The target was a DUF222 domain-containing protein from Mycobacterium.

Target sequence: MSAGQQLRAALDAALKRESKKLGQPVRWDERERQHVDAACRAADAVELLDQRITAEQAGEQRGSIIVKYLAERRLQDDKVSEHLRWLQLDEFAPLKSPQHVAAGQARWAGVQRGRKGTA

Starting minibinder sequence: SEVEDEVLIIELALDYFLDAGDIAISEALPRSGSRRSGEPTPVDKEFARRLAVVKAEKARLREELLAKV

Folding the sequences together gives this model.
Amino acid sequence: MSAGQQLRAALDAALKRESKKLGQPVRWDERERQHVDAACRAADAVELLDQRITAEQAGEQRGSIIVKYLAERRLQDDKVSEHLRWLQLDEFAPLKSPQHVAAGQARWAGVQRGRKGTA
Amino acid sequence: SEVEDEVLIIELALDYFLDAGDIAISEALPRSGSRRSGEPTPVDKEFARRLAVVKAEKARLREELLAKV
Repeated sequence: MSAGQQLRAALDAALKRESKKLGQPVRWDERERQHVDAACRAADAVELLDQRITAEQAGEQRGSIIVKYLAERRLQDDKVSEHLRWLQLDEFAPLKSPQHVAAGQARWAGVQRGRKGTA
Repeated sequence: SEVEDEVLIIELALDYFLDAGDIAISEALPRSGSRRSGEPTPVDKEFARRLAVVKAEKARLREELLAKV
């Protein structure tokens, strides 16, 4: 099972737990499906890049290729995290205390900070 | 081979380009849906329309970049 398939299974399991909590079936909406698909593609890319880096280290050890793979791996890993934050799963929701609600909102505000925080 | 390595890097960079567009469009549009069942809203249709433009640009870039390999 690929890294992307494992991630999709974990995300679907989280959605099923939310469905049980709500007492009704829930599904990814169209925008969420795009983010799930993108996160899974990025996770597969990280796995493939790790395989290519390992193969290069075991063979020619070409520094320029390793640097390119490491740079791309960093970008893809960041994308996995960014898409997951966008999905707003209840597992990241704070407890019902006011302090926990504020922390959860700050976390989601951090996900959206790119549109508000750029100069 | 080195050609395969360069093609892989190009394809991943194009996926990153699409994903950056996806996030930018998502941030620009109000969240309209829920995880409950429902028909596409006007916001969902606009999201899909804007994403199609990015996908077309990605396809153009792919042809240009792969032609240089």

Every structure and binding outcome described here was predicted by computation rather than measured.

The first design carried p.Tyr16Phe, in the binder's first helix, and scored about level with the start. Both rings lay against target Leu75 and Lys79, suggesting that the tyrosine hydroxyl contributed little. The starting sequence remained the current lead.

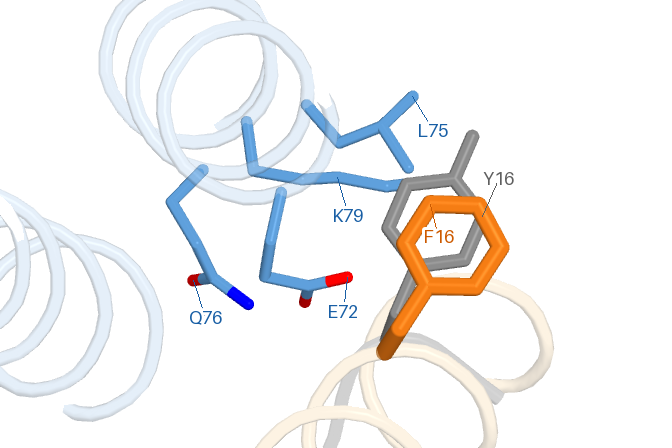
Binder p.Tyr16Phe, with the old side chain gray, the new one orange, and target Glu72, Leu75, Gln76 and Lys79 blue. These views use one predicted model apiece and draw its polar contacts as dashes; some don't hold up in repeat predictions, and the text doesn't count them.

Farther along that helix, p.Ser26His was predicted to impair binding. Ser26 had hydrogen-bonded to target His35, made a backbone hydrogen bond with target Arg31 and rested against target Trp86. The variant could not be placed reliably, so crowding by the larger ring was only a possible explanation.

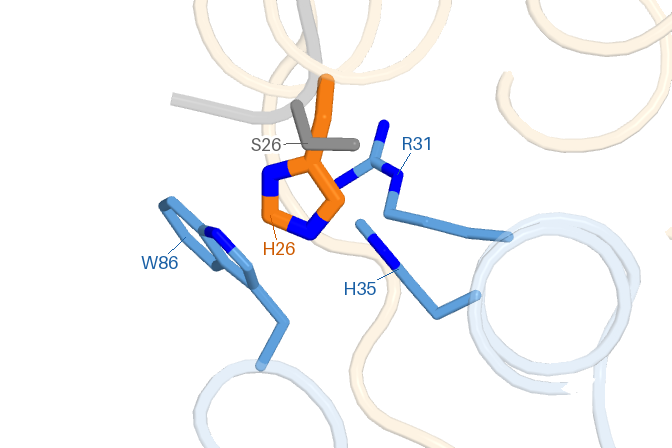
Binder p.Ser26His with target Arg31, His35 and Trp86.

With p.Tyr16His + p.Asp22His + p.Leu51Met, spanning both helices, predicted affinity increased greatly. His16 kept the contacts with target Leu75 and Lys79 while adding hydrogen bonds to Glu72 and Lys79. Where Asp22 had only grazed the target, His22 settled against its Gln34, His35 and His83, hydrogen-bonding to His35. Met51 met target Gln34 as leucine had. Elsewhere, binder Asp19 and Lys55 gained hydrogen bonds to target His83 and Gln34, respectively, and binder Ala48 reached target Glu30. The richer polar network plausibly helped, though no single substitution could be credited. All three were carried forward in the current lead.

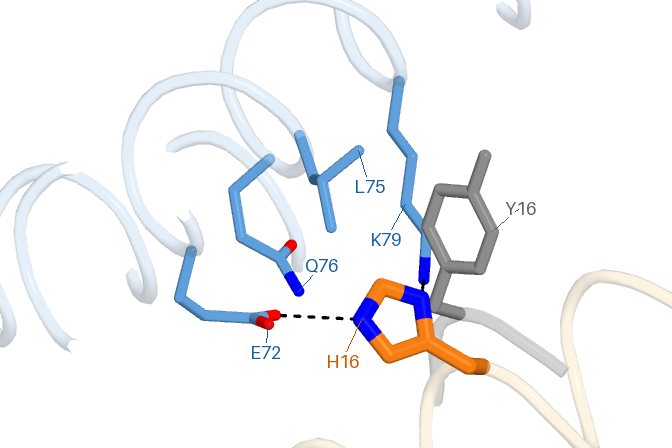
Binder p.Tyr16His with target Glu72, Leu75, Gln76 and Lys79.

The first-helix substitution p.Ile23Thr scored below the current lead. Isoleucine had covered target Glu82, His83 and Trp86, whereas the smaller, more polar threonine made no lasting contact. The hydrogen bonds from binder Asp19 and His22 also disappeared, suggesting that Ile23 steadied its neighbors.

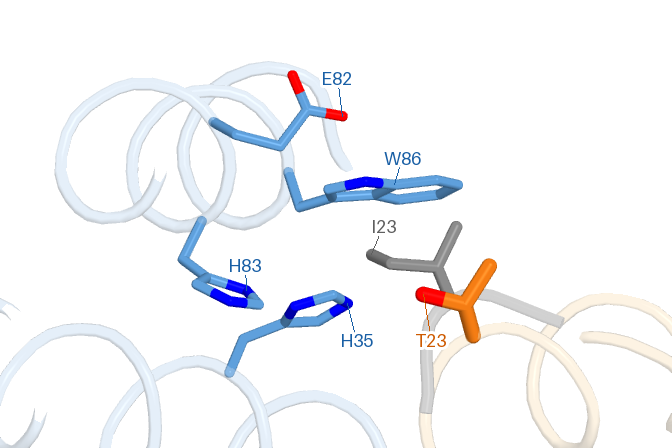
Binder p.Ile23Thr with target His35, Glu82, His83 and Trp86.

The design p.Glu2Asn + p.Arg31Val + p.Phe47Leu was far inferior by the score. Near the binder's N terminus, Asn2 gained a hydrogen bond to target Arg62. In the loop, however, Val31 gave up arginine's salt bridge to target Glu32 and hydrogen bond to target Gln88. In the second helix, Leu47 touched target Glu30 and Arg31 but no longer Gln34. Binder His22 and Arg35 also lost hydrogen bonds, leaving several possible causes.

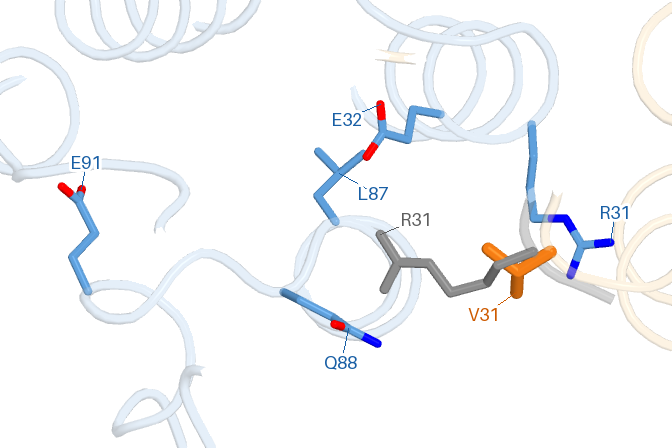
Binder p.Arg31Val with target Arg31, Glu32 and Gln88.

For p.Arg36Ser + p.Phe47Glu + p.Met51Thr, predicted affinity decreased sharply. Loop residue Arg36 had scarcely reached the target, but Phe47 had leaned on target Arg31 and Gln34, and Met51 on that same glutamine. No dependable model of the new complex emerged. Removing nonpolar bulk from the second helix was a plausible but unproven cause.

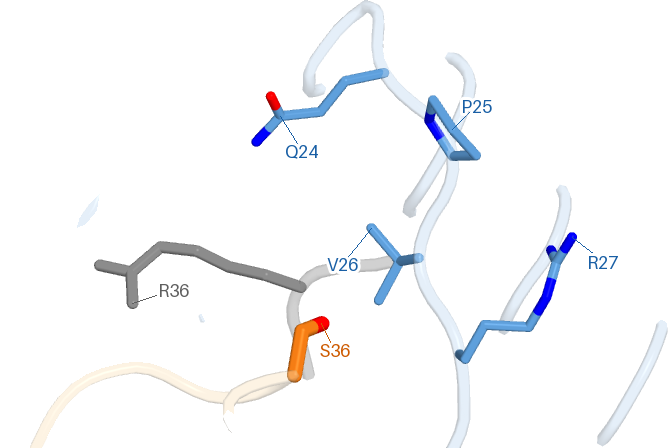
Binder p.Arg36Ser with target Gln24, Pro25 and Val26.

Along the first helix, p.Asp5Phe + p.Asp19Ser + p.Glu27Met was predicted to be harmful. Phe5 stayed against target Ile65 and Tyr69 and reached Lys68, but could not reproduce aspartate's salt bridges to target Arg52 and Arg62 or its hydrogen bond to Tyr69. Ser19 hydrogen-bonded to target Lys79 instead of His83, and Met27 remained on target Trp86. The lost polar pairings may have mattered, but their effects were not separated.

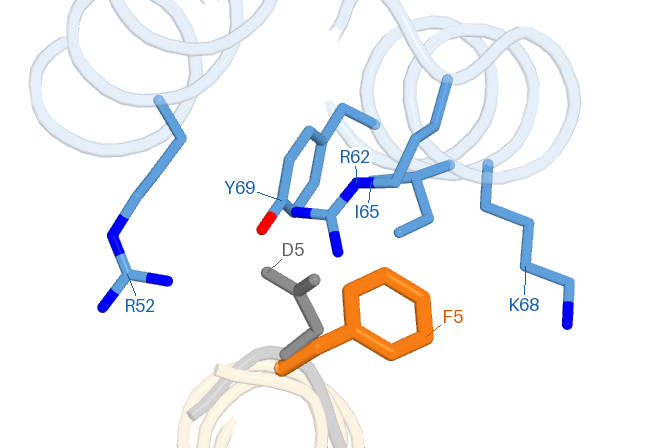
Binder p.Asp5Phe with target Arg52, Arg62, Ile65 and Tyr69.

The substitution p.Ile23Asn was predicted to impair binding. Like threonine, asparagine failed to hold the contacts with target Glu82, His83 and Trp86, and binder His22 again parted from target His83. Together, the two designs pointed to a need for a sizable hydrophobic side chain here.

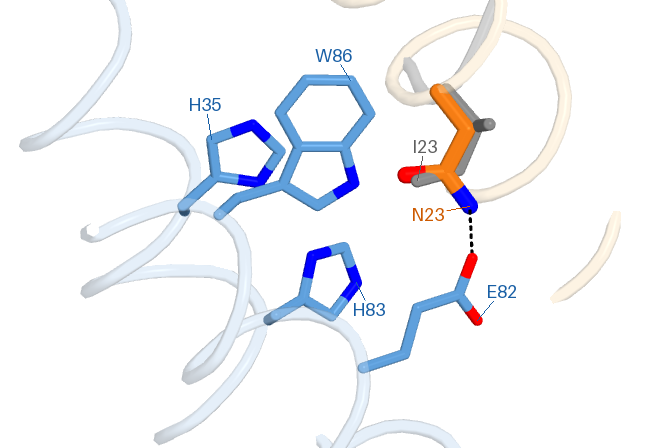
Binder p.Ile23Asn with target His35, Glu82, His83 and Trp86.

In the loop, p.Arg36Tyr was predicted to improve binding. Arginine had merely brushed target Gln24 and Pro25, while tyrosine lay against target Leu22 and Val26. Its aromatic ring probably suited this nonpolar patch better than a flexible, charged side chain. This design became the current lead.

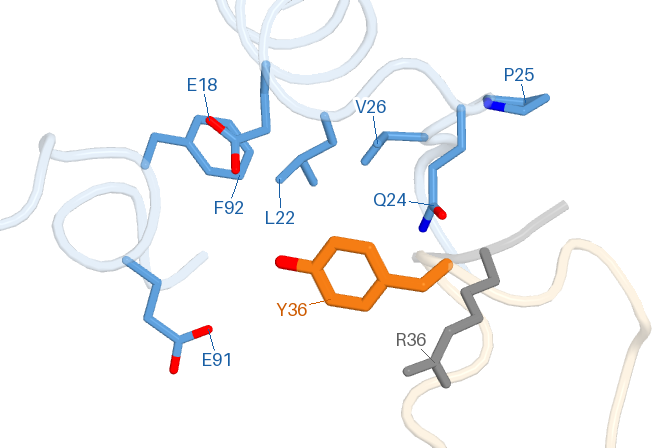
Binder p.Arg36Tyr with target Leu22, Gln24, Pro25 and Val26.

Across the two helices, p.Leu12Tyr + p.Ile23Met + p.Phe47Ala scored far below the current lead. Tyr12 added target Ala45 and Leu49 to its contact with Glu72, and Met23 exchanged target Trp86 for His35 and Glu82. Ala47 retained target Arg31 but lost Glu30 and Gln34. Binder Leu8 also left target Arg52 and Tyr69, and binder Ser26 lost its backbone hydrogen bond. Each design lacking a ring at position 47 had fared very poorly, although always alongside other substitutions.

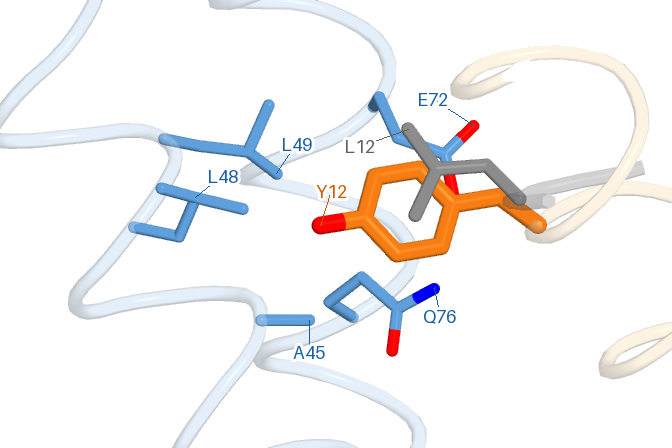
Binder p.Leu12Tyr with target Ala45, Leu49 and Glu72.

At the end of the first helix, p.Glu27Pro was predicted to be very harmful. Both residues touched target Trp86, so the contacts did not explain the result. Proline restricts the backbone and lacks an amide hydrogen, which might have disturbed the transition into the loop.

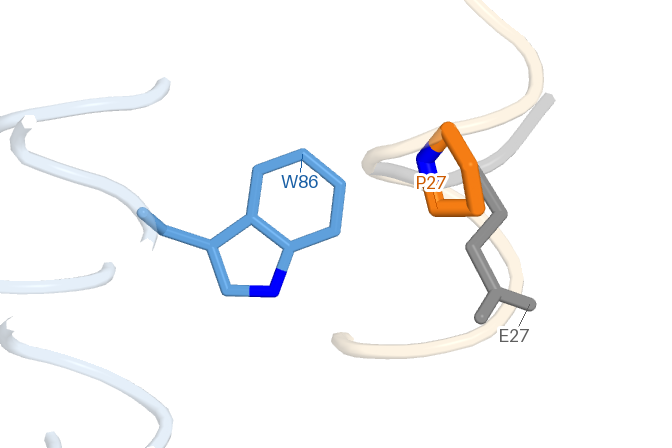
Binder p.Glu27Pro with target Trp86.

The loop substitution p.Ser34Tyr was inferior by the score. Serine had made only glancing contact with target Asp29, whereas tyrosine reached target Val101. Binder Ser32 and Asp44 gained hydrogen bonds, but binder Arg35 lost its bond to the backbone of target Leu87, and Tyr36 left target Leu22. Accommodating the ring may have displaced more useful loop contacts.

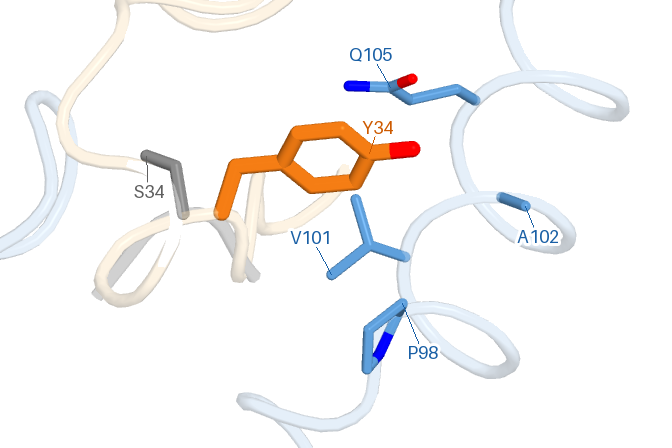
Binder p.Ser34Tyr with target Pro98, Val101 and Gln105, the old binder superimposed on the new pose.

At the next loop position, p.Arg35His left predicted affinity essentially unchanged. Histidine preserved the contact with target Val26 and the backbone pairing with target Arg27. It replaced the salt bridge to target Glu32 with a hydrogen bond and also bonded to target Glu18 and the Gln88 backbone. These bonds apparently compensated, but the current lead kept arginine.

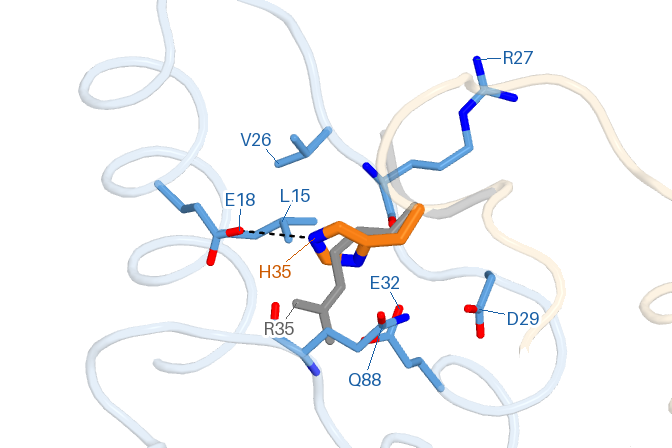
Binder p.Arg35His with target Glu18, Val26, Arg27, Glu32 and Gln88.

In the first helix, p.Ile9Met was predicted to be harmless, though no better. Methionine added target Tyr69 to the existing contact with Lys68, while binder Asp5 lost its salt bridges to target Arg52 and Arg62. Either the changes offset each other or those bridges mattered little. Ile9 was retained.

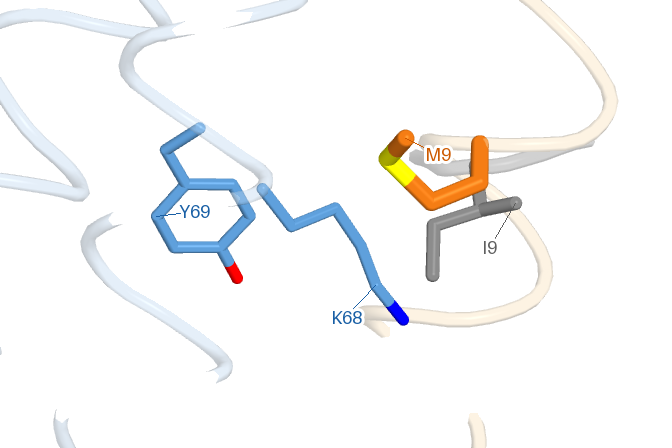
Binder p.Ile9Met with target Lys68 and Tyr69.

The combination p.Asp15Trp + p.His22Thr + p.Ser34Arg scored on a par with the current lead. In the first helix, Trp15 traded a salt bridge with target Arg41 for packing against Arg41 and Ala45, and binder Asp19 took over the charge pairing. Thr22 largely withdrew from target Gln34 and His35. In the loop, Arg34 met target Val26 and Phe92 and formed a salt bridge with target Glu32. Gains and losses seemed to balance, and none of the substitutions was kept.

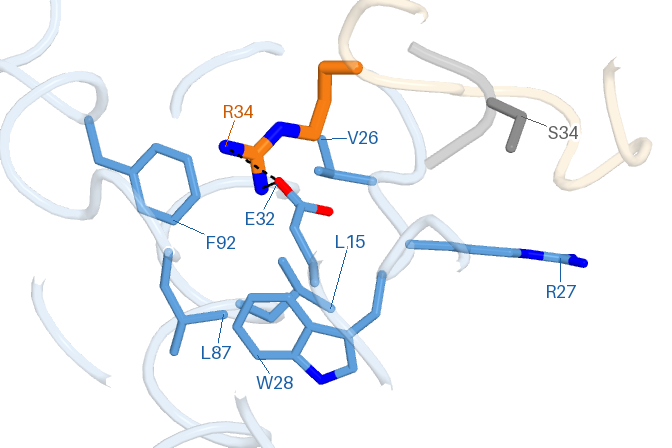
Binder p.Ser34Arg with target Val26, Glu32 and Phe92, the old binder superimposed on the new pose.

With p.Asp19Leu, in the first helix, predicted affinity decreased greatly. Leucine still touched target Lys79 and His83 but could not form aspartate's hydrogen bond to the histidine. A carboxylate probably suited these basic and polar surroundings better, consistent with the earlier design containing Ser19.

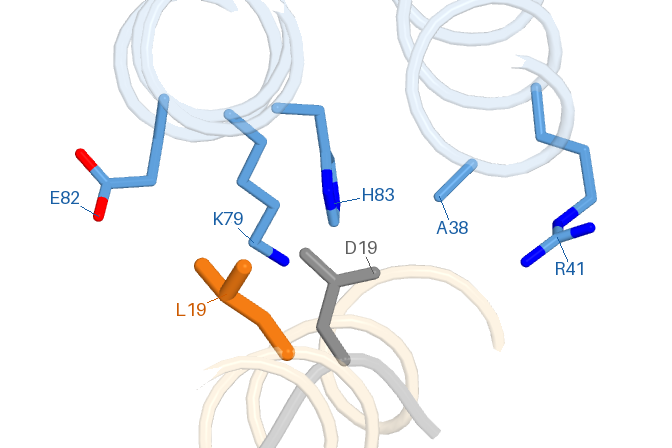
Binder p.Asp19Leu with target Arg41, Lys79 and His83.

One helical turn away, p.His22Ile scored above the current lead. Isoleucine stayed against target Gln34 and His35, without histidine's hydrogen bond. Meanwhile, binder His16 gained a hydrogen bond to target Gln76, and target Arg41 acquired a contact with binder Leu18 and a salt bridge with binder Asp19. The branched hydrophobic side chain may have seated the helix more favorably. The substitution joined the current lead.

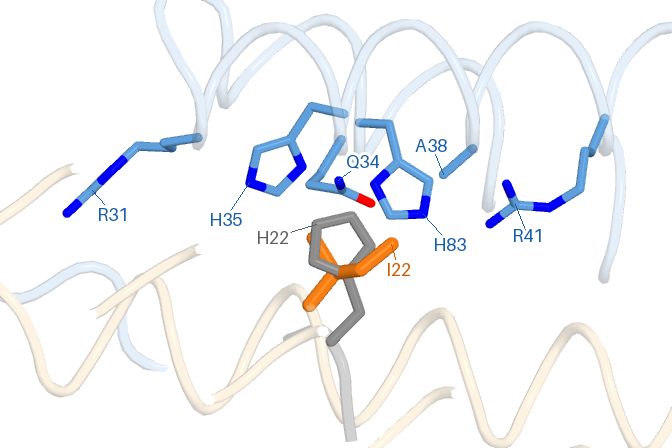
Binder p.His22Ile with target Gln34, His35, Ala38 and Arg41.

In the second helix, p.Phe47Tyr was predicted to be neutral. Either ring spanned target Glu30, Arg31 and Gln34, suggesting that the aromatic surface mattered and the hydroxyl added little. Phenylalanine stayed.

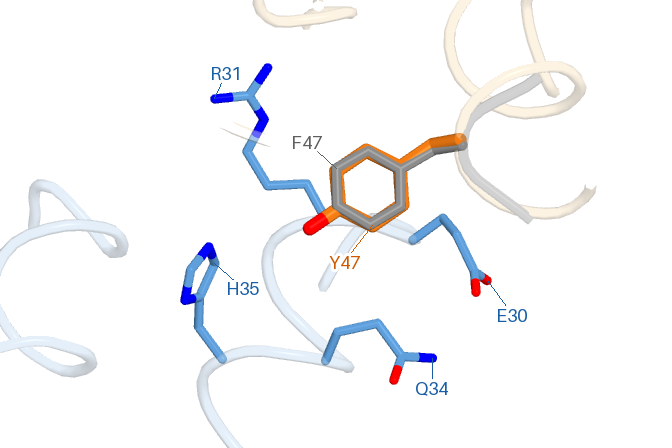
Binder p.Phe47Tyr with target Glu30, Arg31 and Gln34.

The first-helix substitution p.His16Arg was about equal to the current lead by the score. Histidine's hydrogen bonds to target Glu72 and Gln76 gave way to a salt bridge with Glu72, and packing moved from target Lys79 to Leu75. Among nearby adjustments, binder Leu12 gained a backbone hydrogen bond with target Gln76. The two polar arrangements appeared comparable, and His16 was kept.

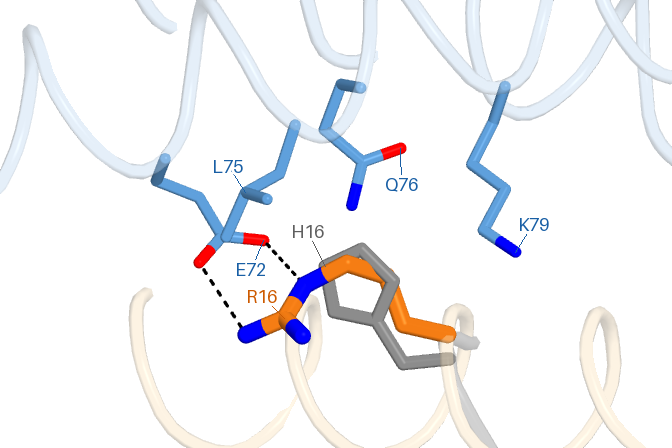
Binder p.His16Arg with target Glu72, Leu75, Gln76 and Lys79.

The best design overall carried p.Tyr16His + p.Asp22Ile + p.Arg36Tyr + p.Leu51Met. It scored far above the start, and its interface was predicted with confidence.

Final sequence: SEVEDEVLIIELALDHFLDAGIIAISEALPRSGSRYSGEPTPVDKEFARRMAVVKAEKARLREELLAKV

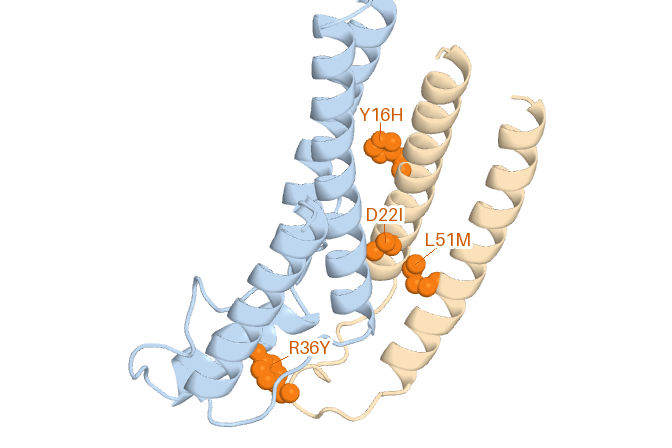
The final complex, with the target pale blue, the binder pale orange and side chains differing from the start as orange spheres.

The predictions favored a first helix that mixed hydrophobic packing with well-placed polar groups. The clearest preferences were for aspartate at binder position 19, among target Arg41, Lys79 and His83, isoleucine at 22 against target Gln34 and His35, isoleucine at 23 against target Glu82 and His83, and a small serine at 26 beside target His35. Position 16 accepted histidine or arginine as a partner for target Glu72. Binder Asp5, Leu8 and Leu12 extended the interface, although none was tested alone.

Beyond that helix, the predictions favored tyrosine at binder position 36 over target Leu22 and Val26, and accepted a hydrogen-bonding arginine or histidine at 35 near target Glu32. An aromatic ring at 47 and arginine at binder position 31 looked worth preserving, though they were removed only in combined designs. The changes to avoid, by these predictions, were leucine at 19, small polar residues at 23, histidine at 26, proline at 27 and tyrosine at 34.